# Mutations in an antibody Fv modelled against a Blastochloris viridis DUF3892 protein

The site on the DUF3892 domain-containing protein from Blastochloris viridis posed a mixed chemical problem. Aromatic side chains lay among charged residues and exposed backbone groups, so a binder had to cover nonpolar surface while finding partners for the polar atoms it buried. All structures and changes in binding were computed, and none was measured experimentally.

Target sequence: MAEYQVTHIRLSNGTTHQHITQLAIGGQWYTRQQVVDFIRSGHSFYTQVYGGSKTYLKVVDATPPYVQTFANNTPTDNLLSLPKAA

Starting Fv: VH: EVQLLESGGGLEQPGGSLRLSCVVSGFSLSDYDVNWVRQAPGKGLEWVAIIFLINGAKYHADSVKGRFTISRDDSKNTLFLQMNNLRAEDTAVYYCTTRPVKHSSYRRVFWGQGTLVTVSS VL: DIVMTQSPLSLPVSPGEPASISCRSTQSLQNPFHNLLDWYLQKPGQSPQLLIYLASNRASGVPDRFSGSGSGTYFTLKISRVEAEDFGVYYCVQIKEPPYTFGQGTKLEIK

In silico complex, binder last:
């Protein structure tokens, strides 16, 4: 298994974590459901501000499931603060 | 029906080459992390190589690095292992195996029946 | 490389008795959410089959008499009551990082 940095997000019709539809990893785009599946299989994903600590994505079990960053079991907005692509 | 079918094994001399194939049916290889694992006669399991689904990153065991190359052709639903500069210690049954990344599939891991590679002078 | 050490290497048991197999790693197998260790059974003349994934989850079709536990560097596979079909060689494998590494195997055999 490996750790992957998320660098960009795409959103649909909204501004919350539930509205993230795609995530960019290594110059490639993956759907939210793909990233959910990768996390559940044992891979991990993080955001990292330049010079900062890694903040890892966690699956939030909703319908449909989505992802959010957490630090010390507390949800954070690091994922929503990433550059947004069209 | 799910099937992983390895082929390309056989008898080879030291320094020779073989190419193993693993043809997959019943599911799409493009949804899996894919591995080669080997087992020398009477010995335990040894991991050989992986292709991760994410970015297609490849890793090889130190014992085979520079000699073996894992690859995949998703249009043919086939995994390969190119084996160059074979050594006697490469003698083993070679298995292809998959680890699912999809939630509904992660409770199932598929293994082929294996193909025997024998390297002797 | 992460070294995996299984104990015992041979485990004679009678059917109906419990069995316990341990696996120890030289590094923690935790990532932020999982313990990255799987357990396999290889029956004589067969390919390996997955029993337990991510330390504690039973694979599809695996009976509930099998259970996995542990975290970090120490892991245990337990069989509450050994059945005839349970004999073979058990392997743990770390999947935290390449190179993935197997334990030496534990042969579960009839006493």
């Amino acid at each position: 298994m490996a750790e992957y940095q998320v660098t960009h997000i795409r959103l649909s019709n909204g501004t919350t974590h539930q509205h993230i539809t795609q995530l960019a990893i290594g110059g490639q785009w993956y759907t939210r459901q793909q990233v959910v599946d990768f996390i559940r299989s044992g891979h991990s994903f993080y955001t990292q501000v330049y010079g900062g600590s890694k903040t890892y994505l966690k699956v939030v079990d909703a319908t449909p499931p989505y992802v959010q960053t957490f630090a010390n079991n507390t949800p954070t907005d690091n994922l929503l603060s990433l550059p947004k692509a069209a | 029906e799910v099937q992983l079918l390895e082929s390309g094994g056989g008898l080879e001399q030291p320094g020779g080459s073989l190419r193993l194939s693993c043809v997959v049916s019943g599911f799409s290889l493009s949804d899996y992390d894919v591995n080669w694992v080997r087992q020398a006669p009477g010995k335990g399991l040894e991991w050989v190589a992986i292709i991760f689904l994410i970015n297609g990153a490849k890793y090889h065991a130190d014992s085979v690095k520079g000699r073996f190359t894992i690859s995949r052709d998703d249009s043919k639903n086939t995994l390969f292992l190119q084996m160059n500069n074979l050594r006697a210690e490469d003698t083993a049954v070679y298995y292809c195996t998959t680890r699912p990344v999809k939630h509904s599939s992660y409770r199932r891991v598929f293994w082929g029946q294996g193909t025997l590679v024998t390297v002797s002078s | 490389d992460i070294v995996m050490t299984q104990s015992p290497l041979s485990l004679p048991v009678s059917p109906g008795e419990p069995a316990s197999i341990s696996c120890r790693s030289t590094q923690s197998l935790q990532n932020p959410f999982h313990n990255l260790l799987d357990w396999y059974l290889q029956k004589p003349g067969q390919s390996p089959q997955l029993l337990i994934y991510l330390a504690s989850n039973r694979a599809s079709g695996v009976p509930d008499r099998f259970s996995g536990s542990g975290s970090g560097t120490y892991f245990t596979l337990k069989i509450s009551r050994v059945e005839a079909e349970d004999f073979g060689v058990y392997y743990c494998v770390q999947i935290k990082e390449p190179p993935y590494t197997f334990g030496q195997g534990t042969k579960l055999e009839i006493k």

Residues are numbered sequentially along each chain. Antibody residues are marked heavy or light, and all others belong to the target.

In the starting model, heavy Ile54 in CDR-H2 sat among Tyr4, Tyr30, Phe38, His43 and Phe45. CDR-L3 held the target's N-terminal Met1, CDR-L1 reached from Gly42 to the strand carrying Tyr56 and Lys58, and CDR-H3 met the helix ending at Ser41.

Mutant 1. Heavy Y106E with light F33D was predicted to stabilize the complex relative to the starting design. Light Phe33 had rested against Tyr56, Leu57 and Lys58, whereas the aspartate formed a salt bridge with Lys58. Nearby, light Asn31 traded its hydrogen bond to Gly42 for bonds to Glu3 and Ser44. Heavy residue 106 made no steady contact in either form. Charge pairing was a plausible contributor, although the mutations were not separated, and both were carried forward.

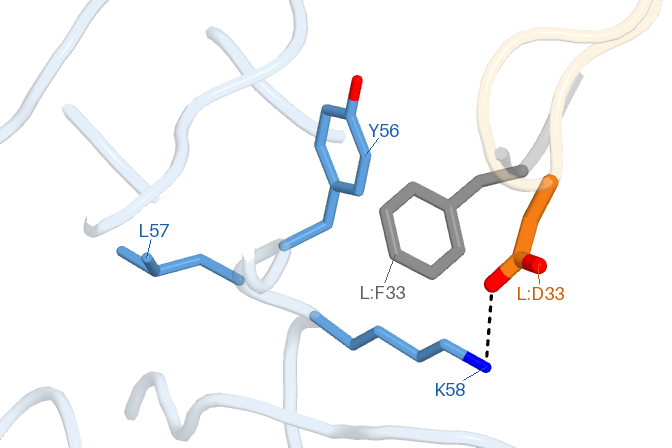
Light F33D beside target Tyr56, Leu57 and Lys58, with the old side chain gray, the new one orange and target residues blue. Here and below, any dashes link polar atoms that lie close in one sampled model; the text counts only contacts that most of the models share.

Mutant 2. With light P32V and L36F, the modelled interface deteriorated sharply against the best design so far. Light Pro32 had lain against Tyr56 and light Leu36 against Met1 and Gly42, but the mutant could not be placed reliably. Altered loop shape or crowding by the phenyl ring may have been responsible. Neither mutation was kept.

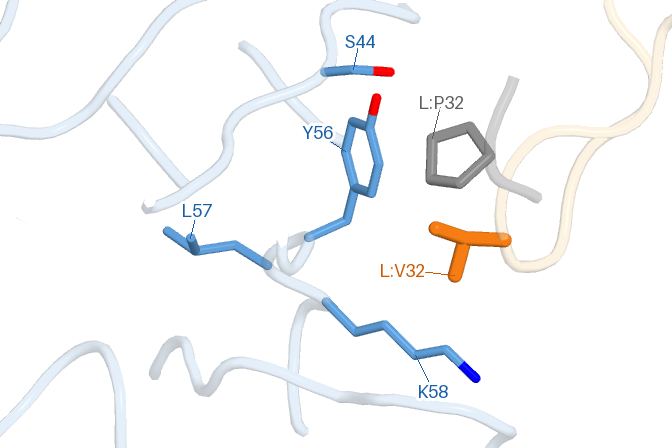
Light P32V near target Ser44, Tyr56, Leu57 and Lys58.

Mutant 3. Light K96V, in CDR-L3, was predicted to destabilize the complex and was dropped. The lysine had only grazed Met1, yet with valine the binding geometry became uncertain. Direct contacts did not explain the loss.

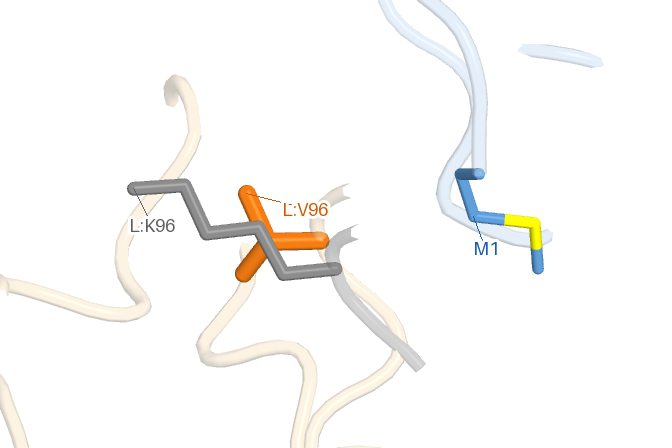
Light K96V near target Met1.

Mutant 4. Light P32D alone made the modelled interface deteriorate severely and was rejected. No dependable arrangement of the complex emerged. Proline had both restrained the CDR-L1 backbone and offered Tyr56 a nonpolar ring, and a charged aspartate was probably a poor substitute against that aromatic surface.

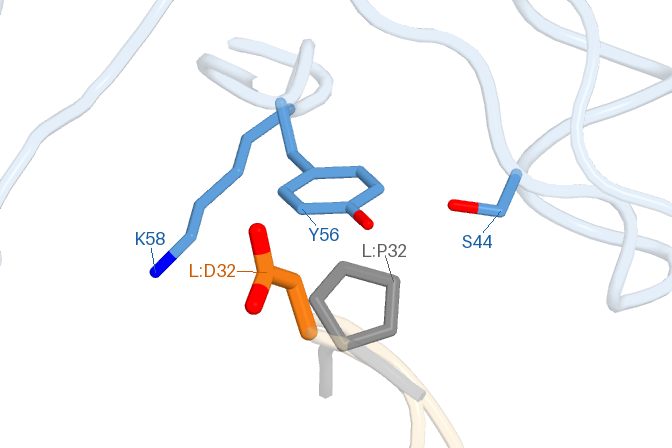
Light P32D with target Ser44, Tyr56 and Lys58.

Mutant 5. Heavy I54Y was predicted to destabilize the complex greatly, so isoleucine stayed. It had fitted among Tyr4, Tyr30, Phe38, His43 and Phe45, whereas the tyrosine variant had no well-defined placement. This aromatic pocket probably lacked room for a large, rigid ring tipped with a hydroxyl.

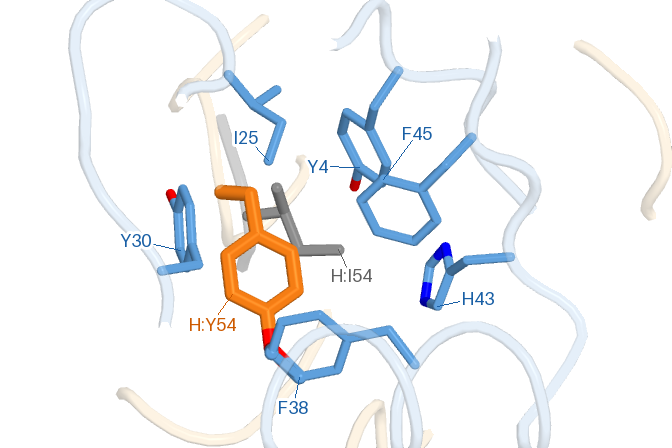
Heavy I54Y among target Tyr4, Tyr30, Phe38, His43 and Phe45.

Mutant 6. Heavy F52H with light P32T left predicted stability about the same and was not adopted. Heavy His52 preserved the packing on Met1 and His43, lost Ala2 and hydrogen-bonded to Tyr4. Light Thr32 still met Tyr56, although light Asn31 lost its bonds to Glu3 and Ser44. Proline was therefore replaceable, at least in this pairing.

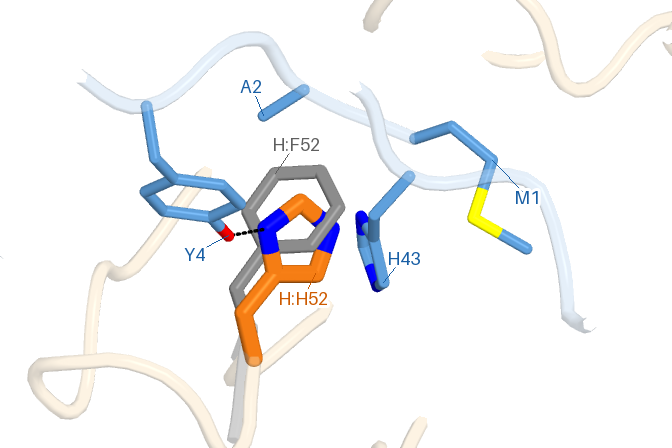
Heavy F52H with target Met1, Ala2, Tyr4 and His43.

Mutant 7. After heavy H103A and light D33K, the modelled interface deteriorated markedly, and both were discarded. Heavy His103 had leaned on Arg40 and light Asp33 had paired with Lys58; the new complex was too uncertain to interpret. Repulsion between the introduced lysine and Lys58 was plausible, but could not be distinguished from loss of the histidine.

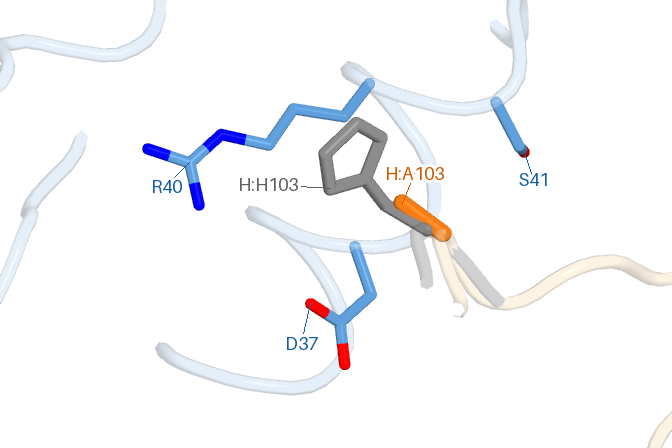
Heavy H103A near target Asp37, Arg40 and Ser41.

Mutant 8. Heavy H103L with light N31I was predicted to destabilize the complex strongly and was not retained. Aliphatic side chains replaced the histidine beside Arg40 and the asparagine bonded to Glu3 and Ser44, and no reliable binding mode was found. Loss of polar character at either position could have contributed.

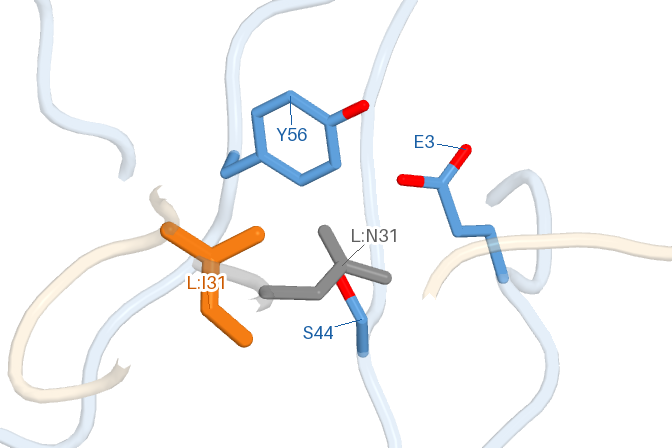
Light N31I near target Glu3, Ser44 and Tyr56.

Mutant 9. With heavy D33E and F52V, the modelled interface deteriorated, and the pair was dropped. The glutamate in CDR-H1 kept the hydrogen bond to His43. The valine, however, only brushed Tyr4, where phenylalanine had covered Met1, Ala2 and His43, and light Leu36 also lost Met1. Thinner packing around the target's N-terminus seemed the likelier cause.

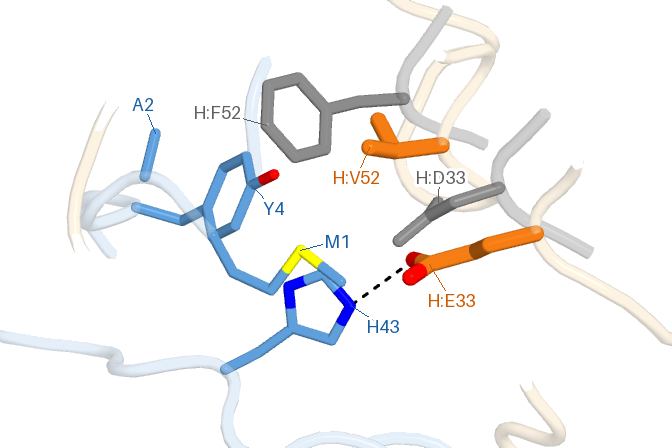
Heavy F52V and D33E with target Met1, Ala2, Tyr4 and His43.

Mutant 10. Heavy L53V with heavy P100G was predicted to stabilize the complex, giving a new best design so far. The valine settled against Phe38, where leucine had lacked a steady contact in the parent, and heavy Asn55 bonded to the Ile25 backbone. Heavy residue 100 remained at the fringe of Ser41. A compact side chain may have suited the pocket's rim, or glycine may have let CDR-H3 adjust.

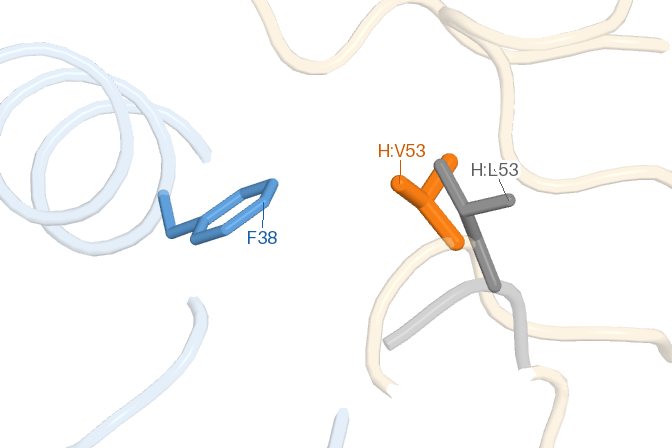
Heavy L53V beside target Phe38.

Mutant 11. With heavy R107L alone, the modelled interface improved greatly, and the mutation was carried forward. Leucine kept the contact with Ser41 but gave up the arginine's hydrogen bond to the Arg40 backbone. Elsewhere in CDR-H3, heavy Val101 shifted from Phe38 to Asp37 and Arg40, and heavy His103 reached Gln33. Removing a long cationic side chain near Arg40 probably let the loop lie more favorably along the helix.

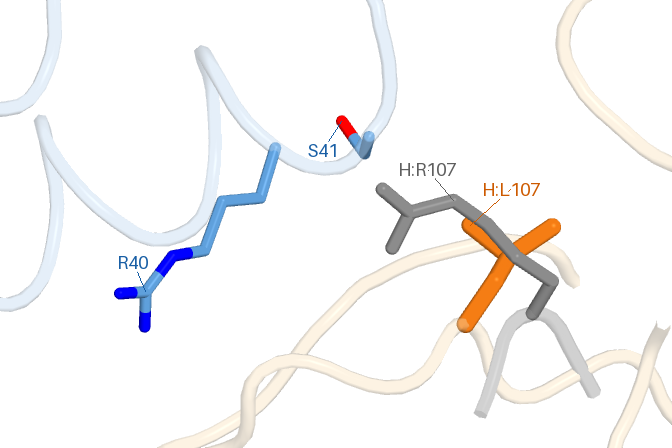
Heavy R107L beside target Arg40 and Ser41.

Mutant 12. Heavy V101L with light Y100F was predicted to destabilize the complex and was rejected. Leucine touched Asp37, Arg40 and Ser41 as valine had, while phenylalanine lacked the hydroxyl that had bonded to the Met1 backbone. Heavy Arg99 also lost its packing on Met1, and heavy Ser104 its bond to Arg40. Either the missing hydroxyl or added bulk against the helix could have accounted for the result.

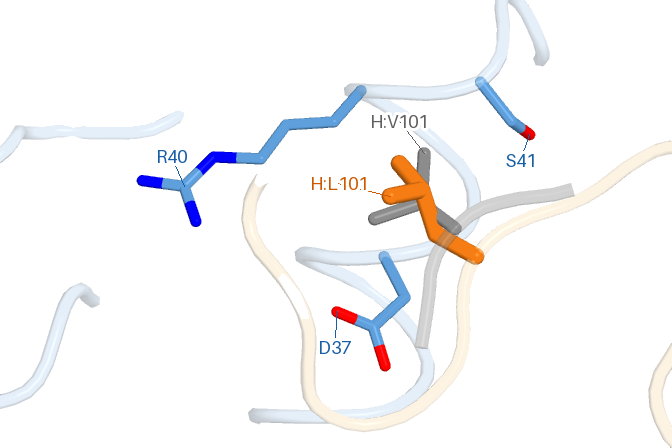
Heavy V101L with target Asp37, Arg40 and Ser41.

Mutant 13. Heavy I54V and light N31V together made little difference to predicted stability and were not kept. Heavy Val54 retained Tyr4, Tyr30 and Phe38 but no longer reached His43 or Phe45. Light Val31 lost the backbone bond to Ser44, and the salt bridge to Lys58 disappeared. Heavy Asn55 regained its bond to Ile25, but the contacts did not clearly explain why the losses were tolerated.

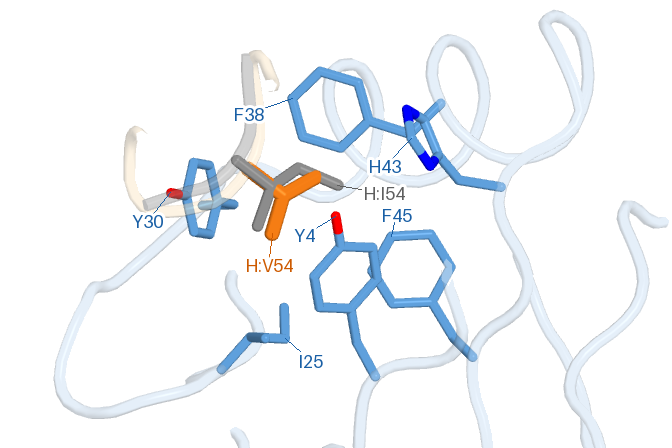
Heavy I54V among target Tyr4, Tyr30, Phe38, His43 and Phe45.

Mutant 14. Heavy I54L was predicted to be roughly neutral, and isoleucine was retained. Leucine occupied the same pocket, exchanging His43 for Ile25, and made a backbone bond to Tyr30 as heavy Asn55 lost its own. Taken with the valine and tyrosine variants, this suggested a pocket that accepted several aliphatic shapes of modest size.

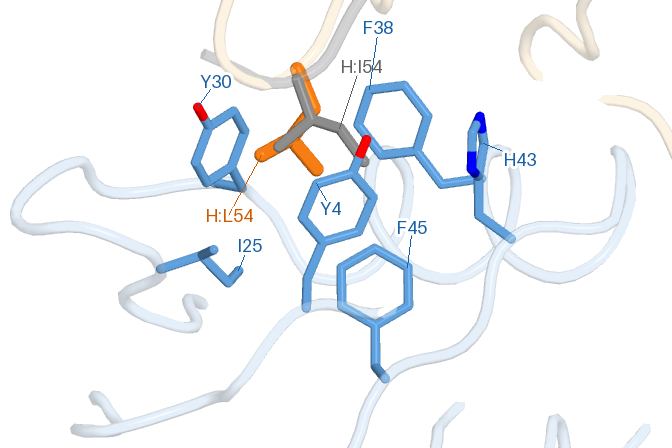
Heavy I54L among target Tyr4, Ile25, Tyr30, Phe38 and Phe45.

Mutant 15. Light P32A with light L36Y caused the modelled interface to deteriorate, and neither was kept. Tyrosine maintained the packing on Met1 and Gly42 and added hydrogen bonds to Gly42 and Ser44. However, alanine lost Tyr56, light Asn31 lost Ser44 and light His34 lost Ile39. The new bonds apparently did not offset the disturbance along CDR-L1.

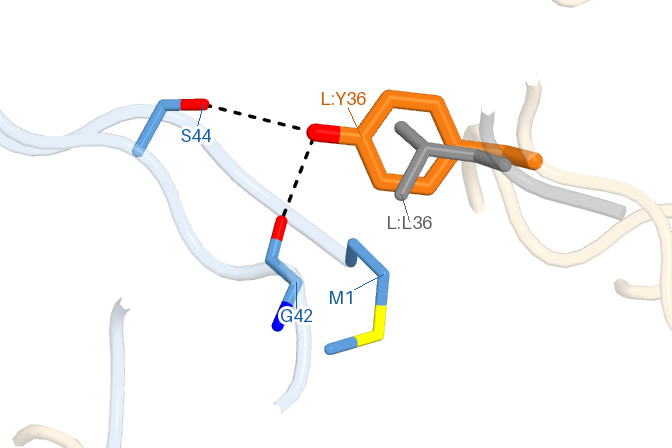
Light L36Y with target Met1, Gly42 and Ser44.

Mutant 16. Heavy N55T left the modelled interface about as good as before and was not adopted. The hydrogen bond to Tyr30 persisted, presumably because it came from the CDR-H2 backbone, which either residue could supply.

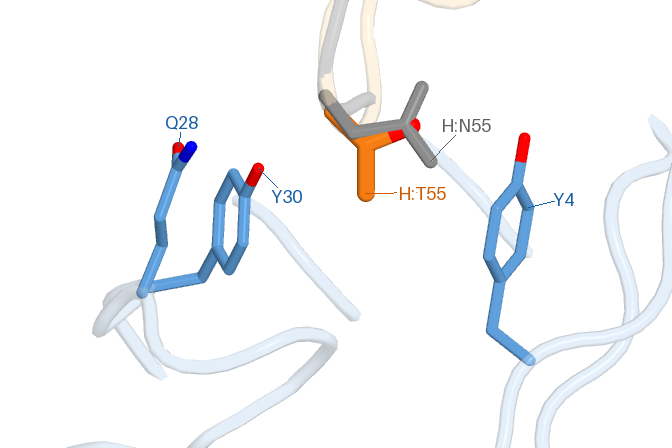
Heavy N55T near target Tyr4, Gln28 and Tyr30.

Mutant 17. Light D33Q was predicted neither to stabilize nor to destabilize the complex appreciably, so aspartate stayed. Glutamine replaced the salt bridge with packing on Ile39 and Lys58 and a hydrogen bond to the Leu57 backbone. A negative charge thus appeared dispensable when other contacts took its place.

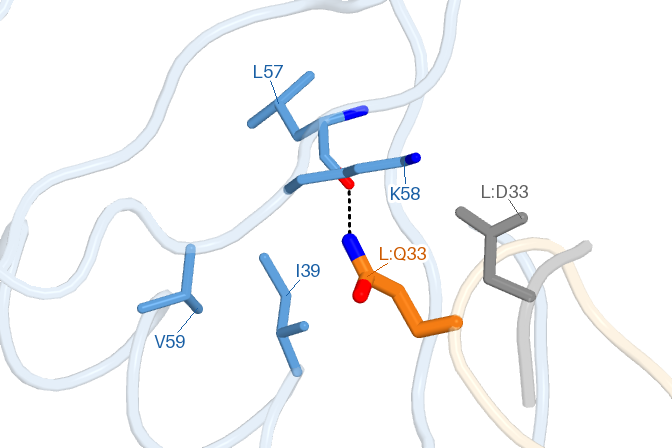
Light D33Q with target Ile39, Leu57, Lys58 and Val59.

Mutant 18. With light D33Y and H34N, predicted stability was essentially unchanged, and the pair was not taken up. Tyrosine lay against Tyr56 and Lys58 in place of the salt bridge. Asparagine only skimmed Ile39 and Gly42, whose backbones the histidine had hydrogen-bonded. The aromatic packing may have balanced these polar losses.

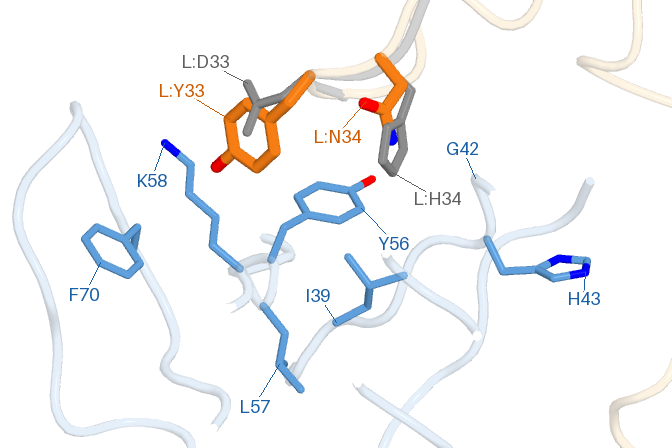
Light H34N and D33Y with target Ile39, Gly42, Tyr56 and Lys58.

The best design overall was mutant 11, which carried heavy L53V, P100G, Y106E and R107L together with light F33D. Its interface was modelled with confidence and was greatly improved over the start.

Final Fv: VH: EVQLLESGGGLEQPGGSLRLSCVVSGFSLSDYDVNWVRQAPGKGLEWVAIIFVINGAKYHADSVKGRFTISRDDSKNTLFLQMNNLRAEDTAVYYCTTRGVKHSSELRVFWGQGTLVTVSS VL: DIVMTQSPLSLPVSPGEPASISCRSTQSLQNPDHNLLDWYLQKPGQSPQLLIYLASNRASGVPDRFSGSGSGTYFTLKISRVEAEDFGVYYCVQIKEPPYTFGQGTKLEIK

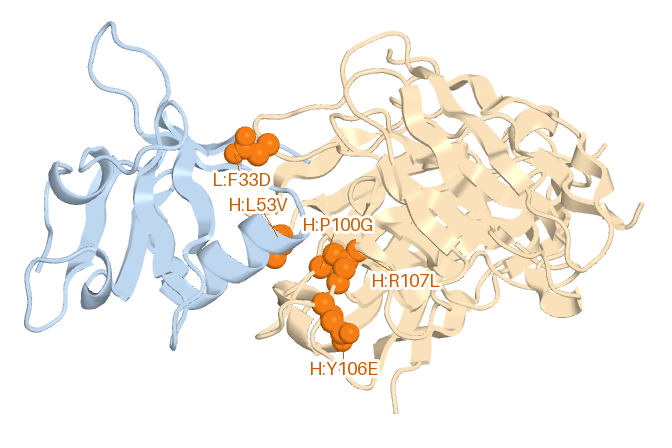
The whole final complex, with the target pale blue, the binder pale orange and side chains that differ from the start as orange spheres.

For this target, the predictions favored a modest aliphatic side chain at heavy 54 in the aromatic pocket, flanked by valine at heavy 53 and a ring at heavy 52 over Met1 and His43. Along the helix, leucine in place of arginine at heavy 107 gave the only gain traced to a single mutation, with heavy Val101 and His103 supplying neighboring contacts. Met1 was held by light Leu36, Ile95 and the hydroxyl of light Tyr100. Light 32 accepted proline or threonine against Tyr56, and light 33 accepted aspartate, glutamine or tyrosine beside Lys58.

The predictions disfavored tyrosine at heavy 54, aspartate at light 32 and valine at light 96. Paired mutations argued, less certainly, against a positive charge facing Lys58, aromatic residues at light 36, shrinking heavy Phe52, replacing heavy His103 or removing the hydroxyl of light Tyr100.